# Shaping a nanobody against a helical patch of a prolyl hydroxylase domain

One aspartate stood out at the binding site: in the starting model, it was hydrogen-bonded to every CDR loop of the nanobody. It lay in a largely helical patch of the target, a prolyl 4-hydroxylase alpha subunit Fe(2+) 2OG dioxygenase domain-containing protein from Pseudomonadota. Every structure and every effect on binding described here came from calculation, not experiment.

The target: MEYKYKEIKNFLPKEQFKSLQDLIFSNTFPWFFQPHQTKDDGYFMSHNFFYNNKPNSIFYEDYIVSIIQKLKVNMVSEVRANLLFKTKKHIQSEFHVDKPFYCKTALLYVNTNNGHTLLKNKIKIKAEENKLLIIDTKTPHAAVSQTDKDRRIVINFNYL

The starting nanobody: QVQLVESGGGLVQAGGSLRLSCAASGATSSINSYTWFRQAPGKEREFVAAVNRFSGRTTYLPSVKGRFTISRDNAKNTVYLQMSSLKPEDTAVYYCGGGRLFGRTDPDYVSYWGQGTQVTVSS

Computed backbone of the complex, before any changes:
């Protein structure tokens, strides 16, 4: 199956992106431990901004809603930040789709690192800060961990 | 380091108008919201208005809603408070604040403060 994707570099205005990045890397930004989702996945940290048709974070209104407006979203399903820890070698997670129903998935890369997002057929999407990757929800993708930065952070938007 | 510098205060007759400015400089990436507070002699600092730096969303103290307008110019890193229909009870030192969270009326949520500018409304 042919997978369509779109990359948008410098997605947010520079000062807005730096403000978002400052929050997410701050000592006061809460991260929640996630054990592996399958027995072969490693653990990671997450912060859920929006889920079950409501905000789940005090930062949703102040930092995320303007991004939602820029995406021209009809309905938000979920907005979640994921944090992967540095590894000695690049480690690929299992391929997955984010939602069981048809929607759009957008990935906003929060920091530049030498990890990447892998699409089926080995298309590699570099982790470049302030880059947005848009795929449909049926596009299997996997995270490949970084070896150069302590944290790899991506914000996942699932929307209609 | 962030600096906030207010200007535009002064003496004005009741019913008059003033425009306050607050210029932000330094490492402003930690500012997502600008806020105006005021403090009359012998009173606590009181929330006046806030604007989200990037979305432009605003909120106001009920007693100033409709008379005051907060706005920002992100190219100049400047926030404004346009005050009209001024009343003697608006007399106060007006402080510009900056922080991450929008619309918080507790001054403890403000990370950076200006030095303040005096507004005096004569009857």

Numbering ran sequentially along each chain, not by an antibody scheme. Each mutant was built on the best design so far, the incumbent, and compared with it.

## 1. Serine 55 to arginine

Changing serine 55 to arginine, in CDR2, improved predicted binding. Serine had only brushed the target's Ser66, whereas arginine packed against its Val65, so longer reach probably helped. The binder's Asn32 also gained a hydrogen bond to target Ser19. This mutant became the incumbent.

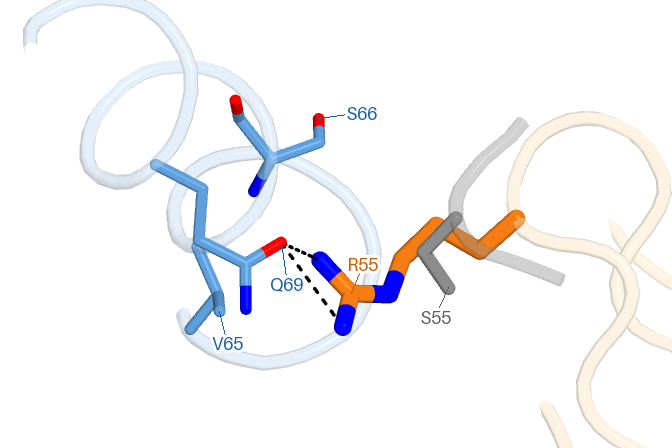
Serine 55 to arginine, with the old side chain gray, the new one orange, and target Val65, Ser66 and Gln69 blue. Each close-up shows one of several predicted models, with close polar atoms joined by dashes; some don't hold up in repeat predictions, and the text doesn't count them.

## 2. Arginine 100 to tyrosine

In CDR3, arginine 100 to tyrosine ranked worse. Tyrosine still lay against target Leu23 and made a backbone hydrogen bond to target Tyr63, but the salt bridge with target Asp22 disappeared, as did Asn32's new bond. A neutral ring seemed a poor substitute for the charge.

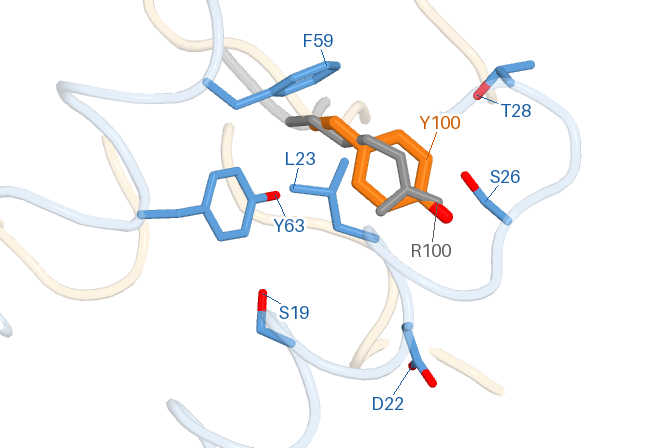
Arginine 100 to tyrosine, beside target Asp22, Leu23 and Tyr63.

## 3. Serine 30 to isoleucine

Over in CDR1, serine 30 to isoleucine gave a poorer predicted binder. A glancing contact with target Asp22 became close packing, while the binder's Asn32 lost its bond to target Ser19. Why would closer contact hurt? Perhaps because hydrocarbon covered a carboxylate without offering it a polar partner.

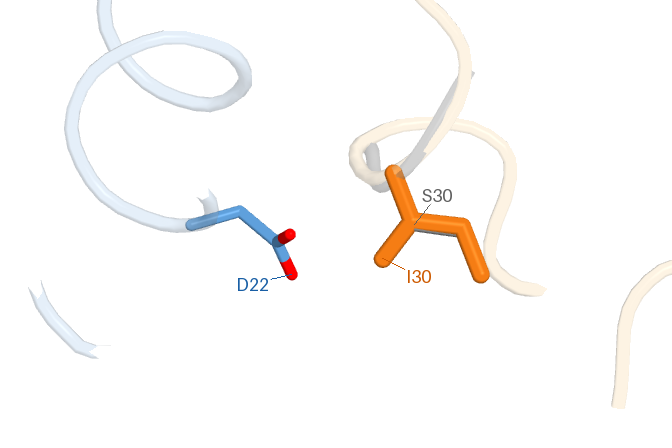
Serine 30 to isoleucine, next to target Asp22.

## 4. Positions 29, 52 and 55

Together, serine 29 to arginine, asparagine 52 to leucine and arginine 55 to asparagine ranked far worse. These CDR1 and CDR2 positions had respectively met the target's Lys18, grazed its Asp62 and rested on its Val65. The mutant could not be placed reliably, and no single mutation could be blamed.

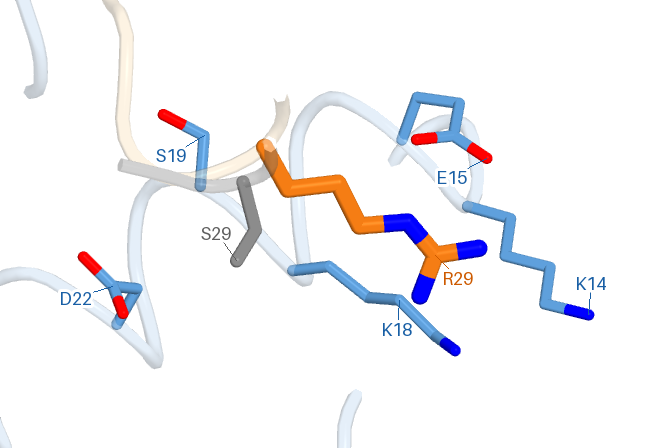
Serine 29 to arginine, overlaid on the incumbent's pose near target Glu15, Lys18 and Asp22.

## 5. Phenylalanine 54 to tyrosine

Phenylalanine 54 to tyrosine, in CDR2, sharply reduced predicted binding. Both rings packed against target Glu15, Gln16 and Ser19. Tyrosine even added a hydrogen bond to the Glu15 backbone, though the binder's Asn32 lost its bond to Ser19. The contacts did not explain so large a drop.

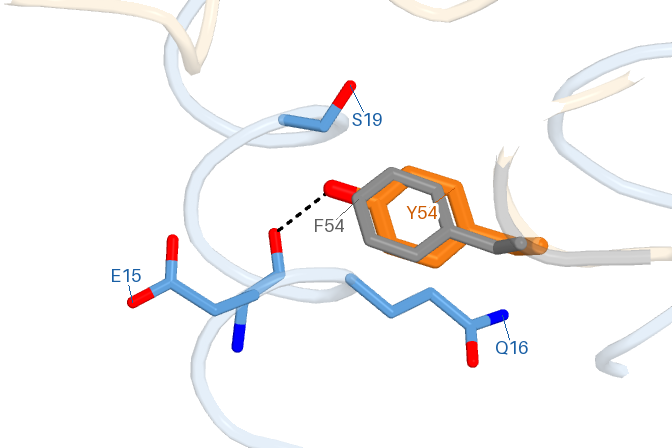
Phenylalanine 54 to tyrosine, with target Glu15, Gln16 and Ser19.

## 6. Phenylalanine 102 to proline

In CDR3, phenylalanine 102 to proline was strongly disfavored by the calculation. Phenylalanine had used its backbone to hydrogen-bond with target Asp62. Proline lacks an amide hydrogen and restricts loop shape, either of which might have mattered, but there was no trustworthy model to inspect.

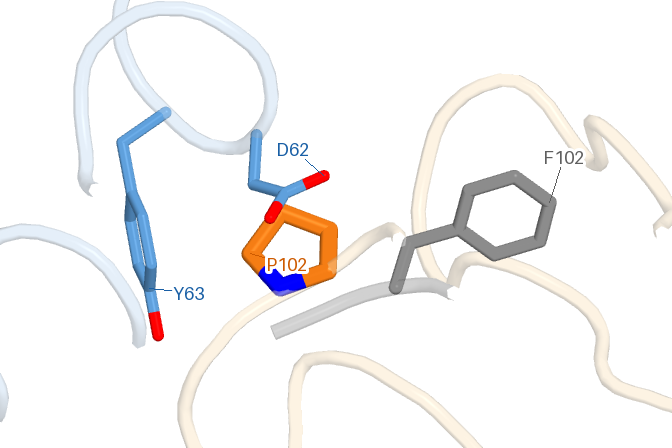
Phenylalanine 102 to proline, superimposed on the incumbent's pose beside target Asp62 and Tyr63.

## 7. Phenylalanine 102 to asparagine

At the same position, phenylalanine 102 to asparagine gave a better predicted binder. The backbone bond to target Asp62 survived, and the binder's neighboring Leu101 now packed against that aspartate too. Apparently the backbone mattered here and the ring was dispensable. Asn102 was carried forward alongside Arg55.

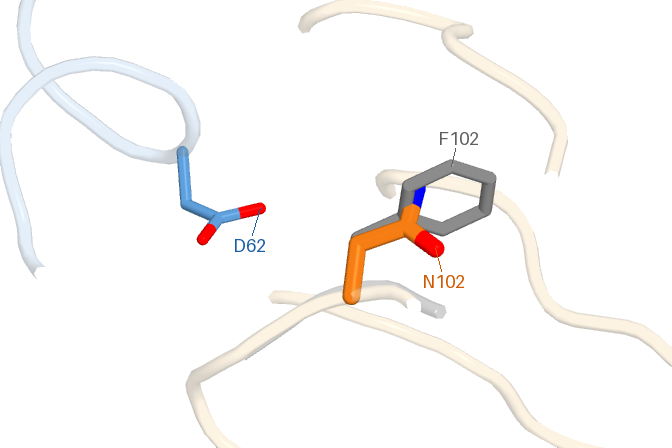
Phenylalanine 102 to asparagine, next to target Asp62.

## 8. Positions 29, 30 and 33

With serine 29 to tyrosine, serine 30 to arginine and serine 33 to alanine, all in CDR1, the mutant was expected to be a stronger binder. Ser29 had packed against target Lys18 and hydrogen-bonded to target Asp22. Tyr29 lay against both, with backbone hydrogen bonds to target Glu15 and Ser19. Arg30 turned a marginal contact with Asp22 into a salt bridge, while position 33 made no lasting contact either way.

Elsewhere, binder Thr28 gained a hydrogen bond to Glu15, and binder Arg100 gained one to the target's own Thr28 but stopped packing against Asp22. Binder Asn32 lost its bond to Ser19, which was evidently not essential. This comparison could not divide the credit, and all three mutations entered the incumbent.

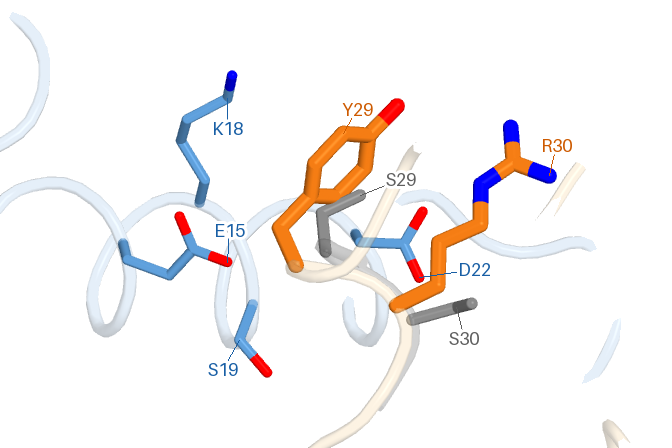
Serine 29 to tyrosine and serine 30 to arginine, with target Glu15, Lys18, Ser19 and Asp22.

## 9. Arginine 100 to glutamate

Arginine 100 to glutamate greatly reduced predicted binding. Consider what this CDR3 arginine had been doing on the target: pairing with Asp22, lying against Leu23 and Tyr63, and hydrogen-bonding to Ser26 and Thr28. No dependable arrangement emerged for the mutant, plausibly because reversing the charge turned attraction into repulsion.

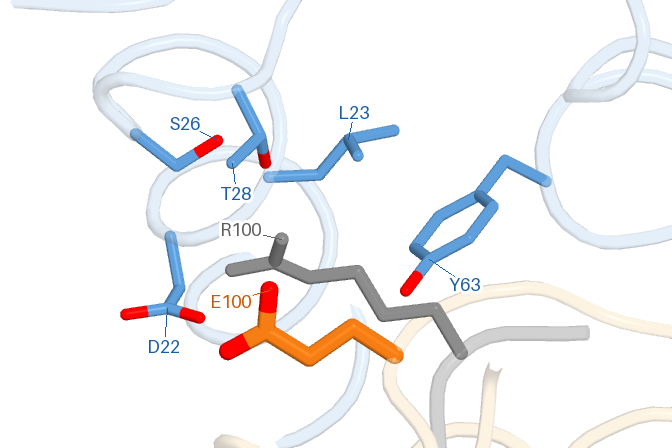
Arginine 100 to glutamate, overlaid on the incumbent's pose among target Asp22, Leu23, Ser26, Thr28 and Tyr63.

## 10. Arginine 104 to phenylalanine

Farther along CDR3, arginine 104 to phenylalanine ranked worse. Arginine had only skimmed target Ile58, and phenylalanine made no persistent contact, so the direct contacts offered little explanation.

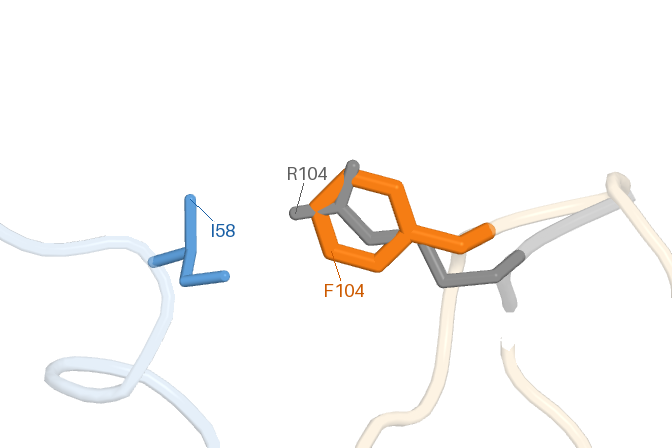
Arginine 104 to phenylalanine, with target Ile58.

## 11. Arginine 30 to serine

Reverting arginine 30 to serine gave a much poorer predicted binder. The salt bridge with target Asp22 dwindled to a faint touch. Hydrogen bonds also vanished from binder Tyr29, Asn32 and Arg100 to target Glu15, Asp62 and Thr28, respectively. Asn32 found a bond to target Tyr63, and binder Asn102 settled against target Phe59, without making up the loss. This reversion isolated Arg30 as an important part of the revised CDR1, perhaps because its salt bridge also steadied nearby contacts.

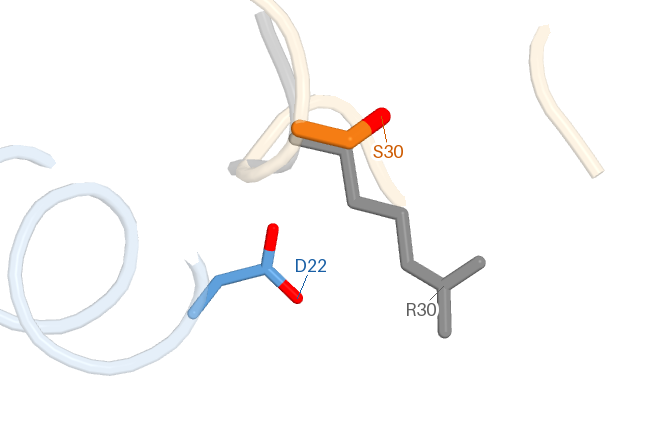
Arginine 30 to serine, beside target Asp22.

## 12. Positions 32, 52 and 54

Combining asparagine 32 to tryptophan, asparagine 52 to lysine and phenylalanine 54 to threonine was heavily disfavored by the calculation. The asparagines, from CDR1 and CDR2, had hydrogen-bonded to target Asp62, while the ring had covered target Glu15, Gln16 and Ser19. Crowding or lost packing could have contributed, but the mutant's placement was too uncertain to tell.

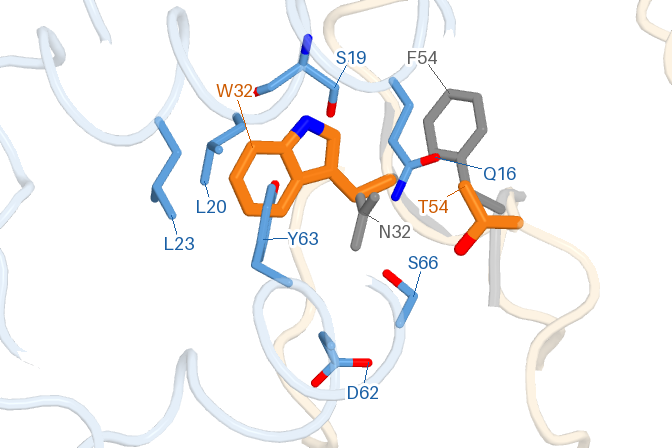
Asparagine 32 to tryptophan and phenylalanine 54 to threonine, laid over the incumbent's pose near target Gln16, Ser19, Asp62 and Tyr63.

## 13. Positions 53, 54 and 55

Within CDR2, arginine 53 to lysine, phenylalanine 54 to tyrosine and arginine 55 to lysine together reduced predicted binding. Lys53 kept the salt bridge with target Glu15. Lys55 kept arginine's salt bridge with target Glu61 and its packing against target Val65, but lost a hydrogen bond to the Glu61 backbone. Tyr54 bonded to the backbone of target Gln16 and packed against that residue alone. Preserving the charges was not enough, possibly because the ring covered less of the helix or lysine lacked arginine's hydrogen-bonding versatility.

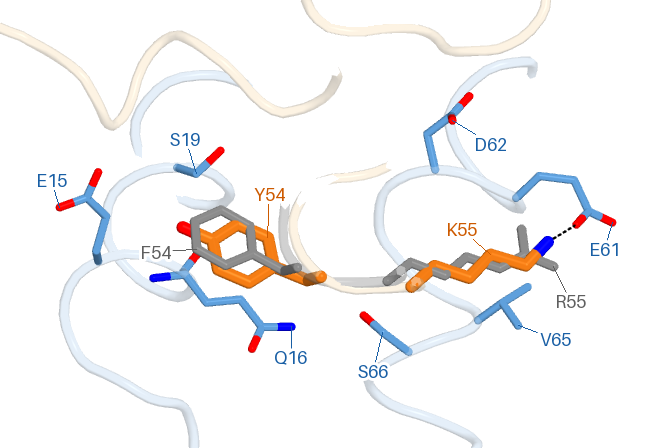
Arginine 55 to lysine and phenylalanine 54 to tyrosine, with target Glu15, Gln16, Glu61 and Val65.

## 14. Threonine 28 to glutamine

In the binder's CDR1, threonine 28 to glutamine ranked far worse. Threonine had hydrogen-bonded to target Glu15, and the mutant yielded no convincing complex. Glutamine can also donate hydrogen bonds, so threonine's short, branched shape may have been what counted.

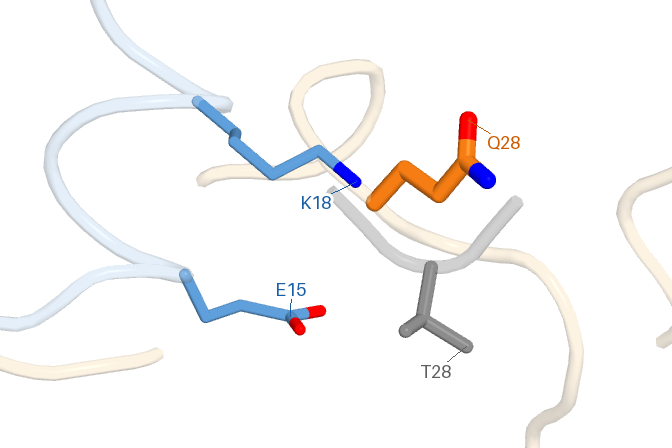
Threonine 28 to glutamine, superimposed on the incumbent's pose near target Glu15 and Lys18.

## 15. Arginine 100 to tyrosine

Tried on the current incumbent, arginine 100 to tyrosine was expected to give a much weaker binder. Tyrosine hydrogen-bonded to target Asp22 and still met target Tyr63, but gave up the salt bridge and the contacts with target Leu23, Ser26 and Thr28. The penalty exceeded that in mutant 2, perhaps because arginine now had more to lose.

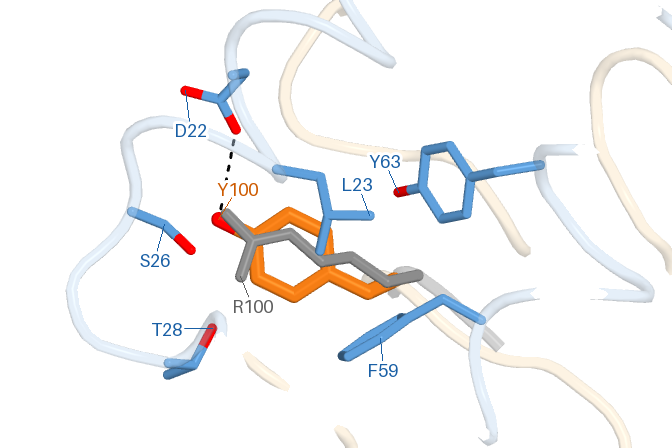
Arginine 100 to tyrosine, among target Asp22, Leu23, Ser26, Thr28 and Tyr63.

## 16. Positions 32, 55 and 104

With one mutation in each loop, asparagine 32 to phenylalanine, arginine 55 to tyrosine and arginine 104 to histidine, predicted binding was greatly reduced. Asn32 had engaged target Asp62 and Tyr63, Arg55 had held target Glu61 and Val65, and Arg104 had hardly reached target Ile58. Rings may have served the acidic surface poorly, but no reliable model resulted, and the effects could not be separated.

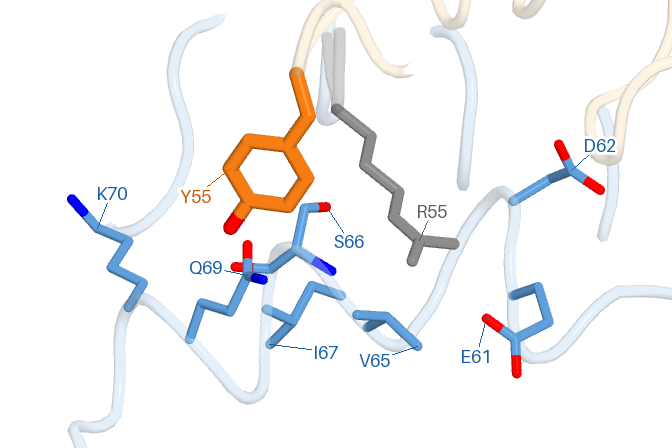
Arginine 55 to tyrosine, overlaid on the incumbent's pose near target Glu61, Asp62 and Val65.

## 17. Positions 29, 53 and 55

Tyrosine 29 to serine, arginine 53 to valine and arginine 55 to serine made a far poorer predicted binder. They removed the CDR1 ring that had rested on target Lys18 and Asp22, along with the CDR2 charges paired with target Glu15 and Glu61. Losing reach and charge together was a plausible cause, although the new contacts could not be assigned with confidence.

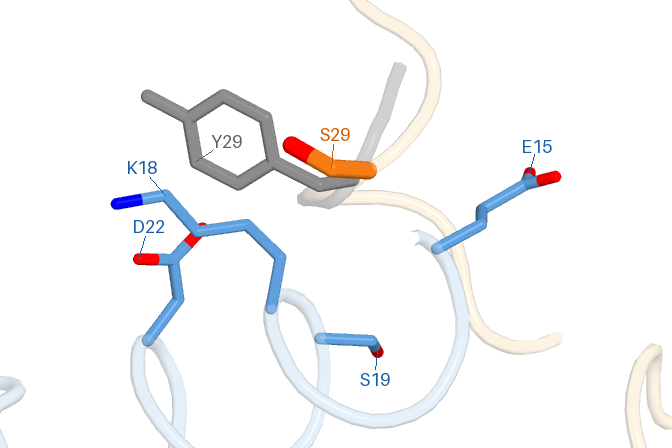
Tyrosine 29 to serine, with target Glu15, Lys18, Ser19 and Asp22.

## 18. Tyrosine 29 to glutamate

In CDR1, tyrosine 29 to glutamate was disfavored by the calculation. Glutamate retained the packing against target Lys18 and Asp22 and the backbone bond to target Ser19, though not the one to target Glu15. It also brought negative charge close to Asp22. The binder's Arg30 lost its salt bridge there, and its Thr28 lost the bond to Glu15. Repulsion probably unsettled the loop.

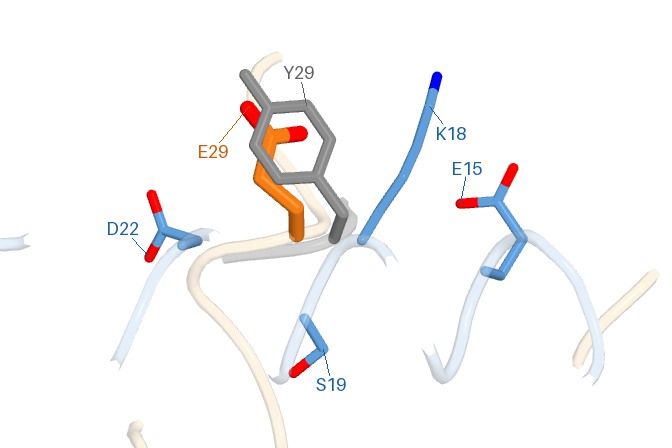
Tyrosine 29 to glutamate, beside target Glu15, Lys18, Ser19 and Asp22.

## The design and its lessons

The best design overall was mutant 8, which ranked far better than the start. It carried serine 29 to tyrosine, serine 30 to arginine, serine 33 to alanine, serine 55 to arginine and phenylalanine 102 to asparagine, and its interface was predicted with confidence.

Its sequence: QVQLVESGGGLVQAGGSLRLSCAASGATYRINAYTWFRQAPGKEREFVAAVNRFRGRTTYLPSVKGRFTISRDNAKNTVYLQMSSLKPEDTAVYYCGGGRLNGRTDPDYVSYWGQGTQVTVSS

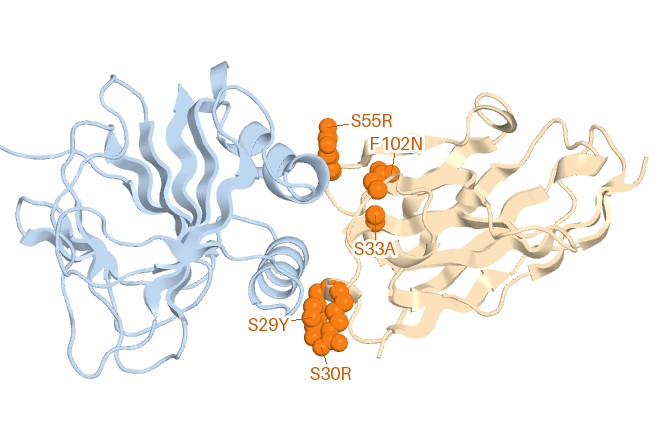
The whole final complex, with the target pale blue, the binder pale orange, and side chains that differ from the start as orange spheres.

So what did this target want? Above all, the predictions favored arginines facing its acidic residues: binder Arg30 and Arg100 at target Asp22, Arg53 at Glu15, and Arg55 at Glu61. Single mutations supported positions 30, 55 and 100, whereas position 53 was never tested alone.

Around those charges, the favored design packed Tyr29 and Phe54 against the target's Glu15 to Asp22 stretch, and Leu101 against its Ile58, Phe59 and Asp62. Compact polar residues supplied hydrogen bonds, from binder Thr28 to target Glu15 and from binder Asn32 and Asn52 to target Asp62. Position 102 met that same aspartate through its backbone, with asparagine preferred.

The predictions argued against glutamate near the target's Asp22, isoleucine or serine at binder position 30, proline at 102, and tyrosine at 100 or phenylalanine at 104 in place of arginine. They also cautioned against seemingly mild changes, favoring threonine over glutamine at 28 and phenylalanine over tyrosine at 54.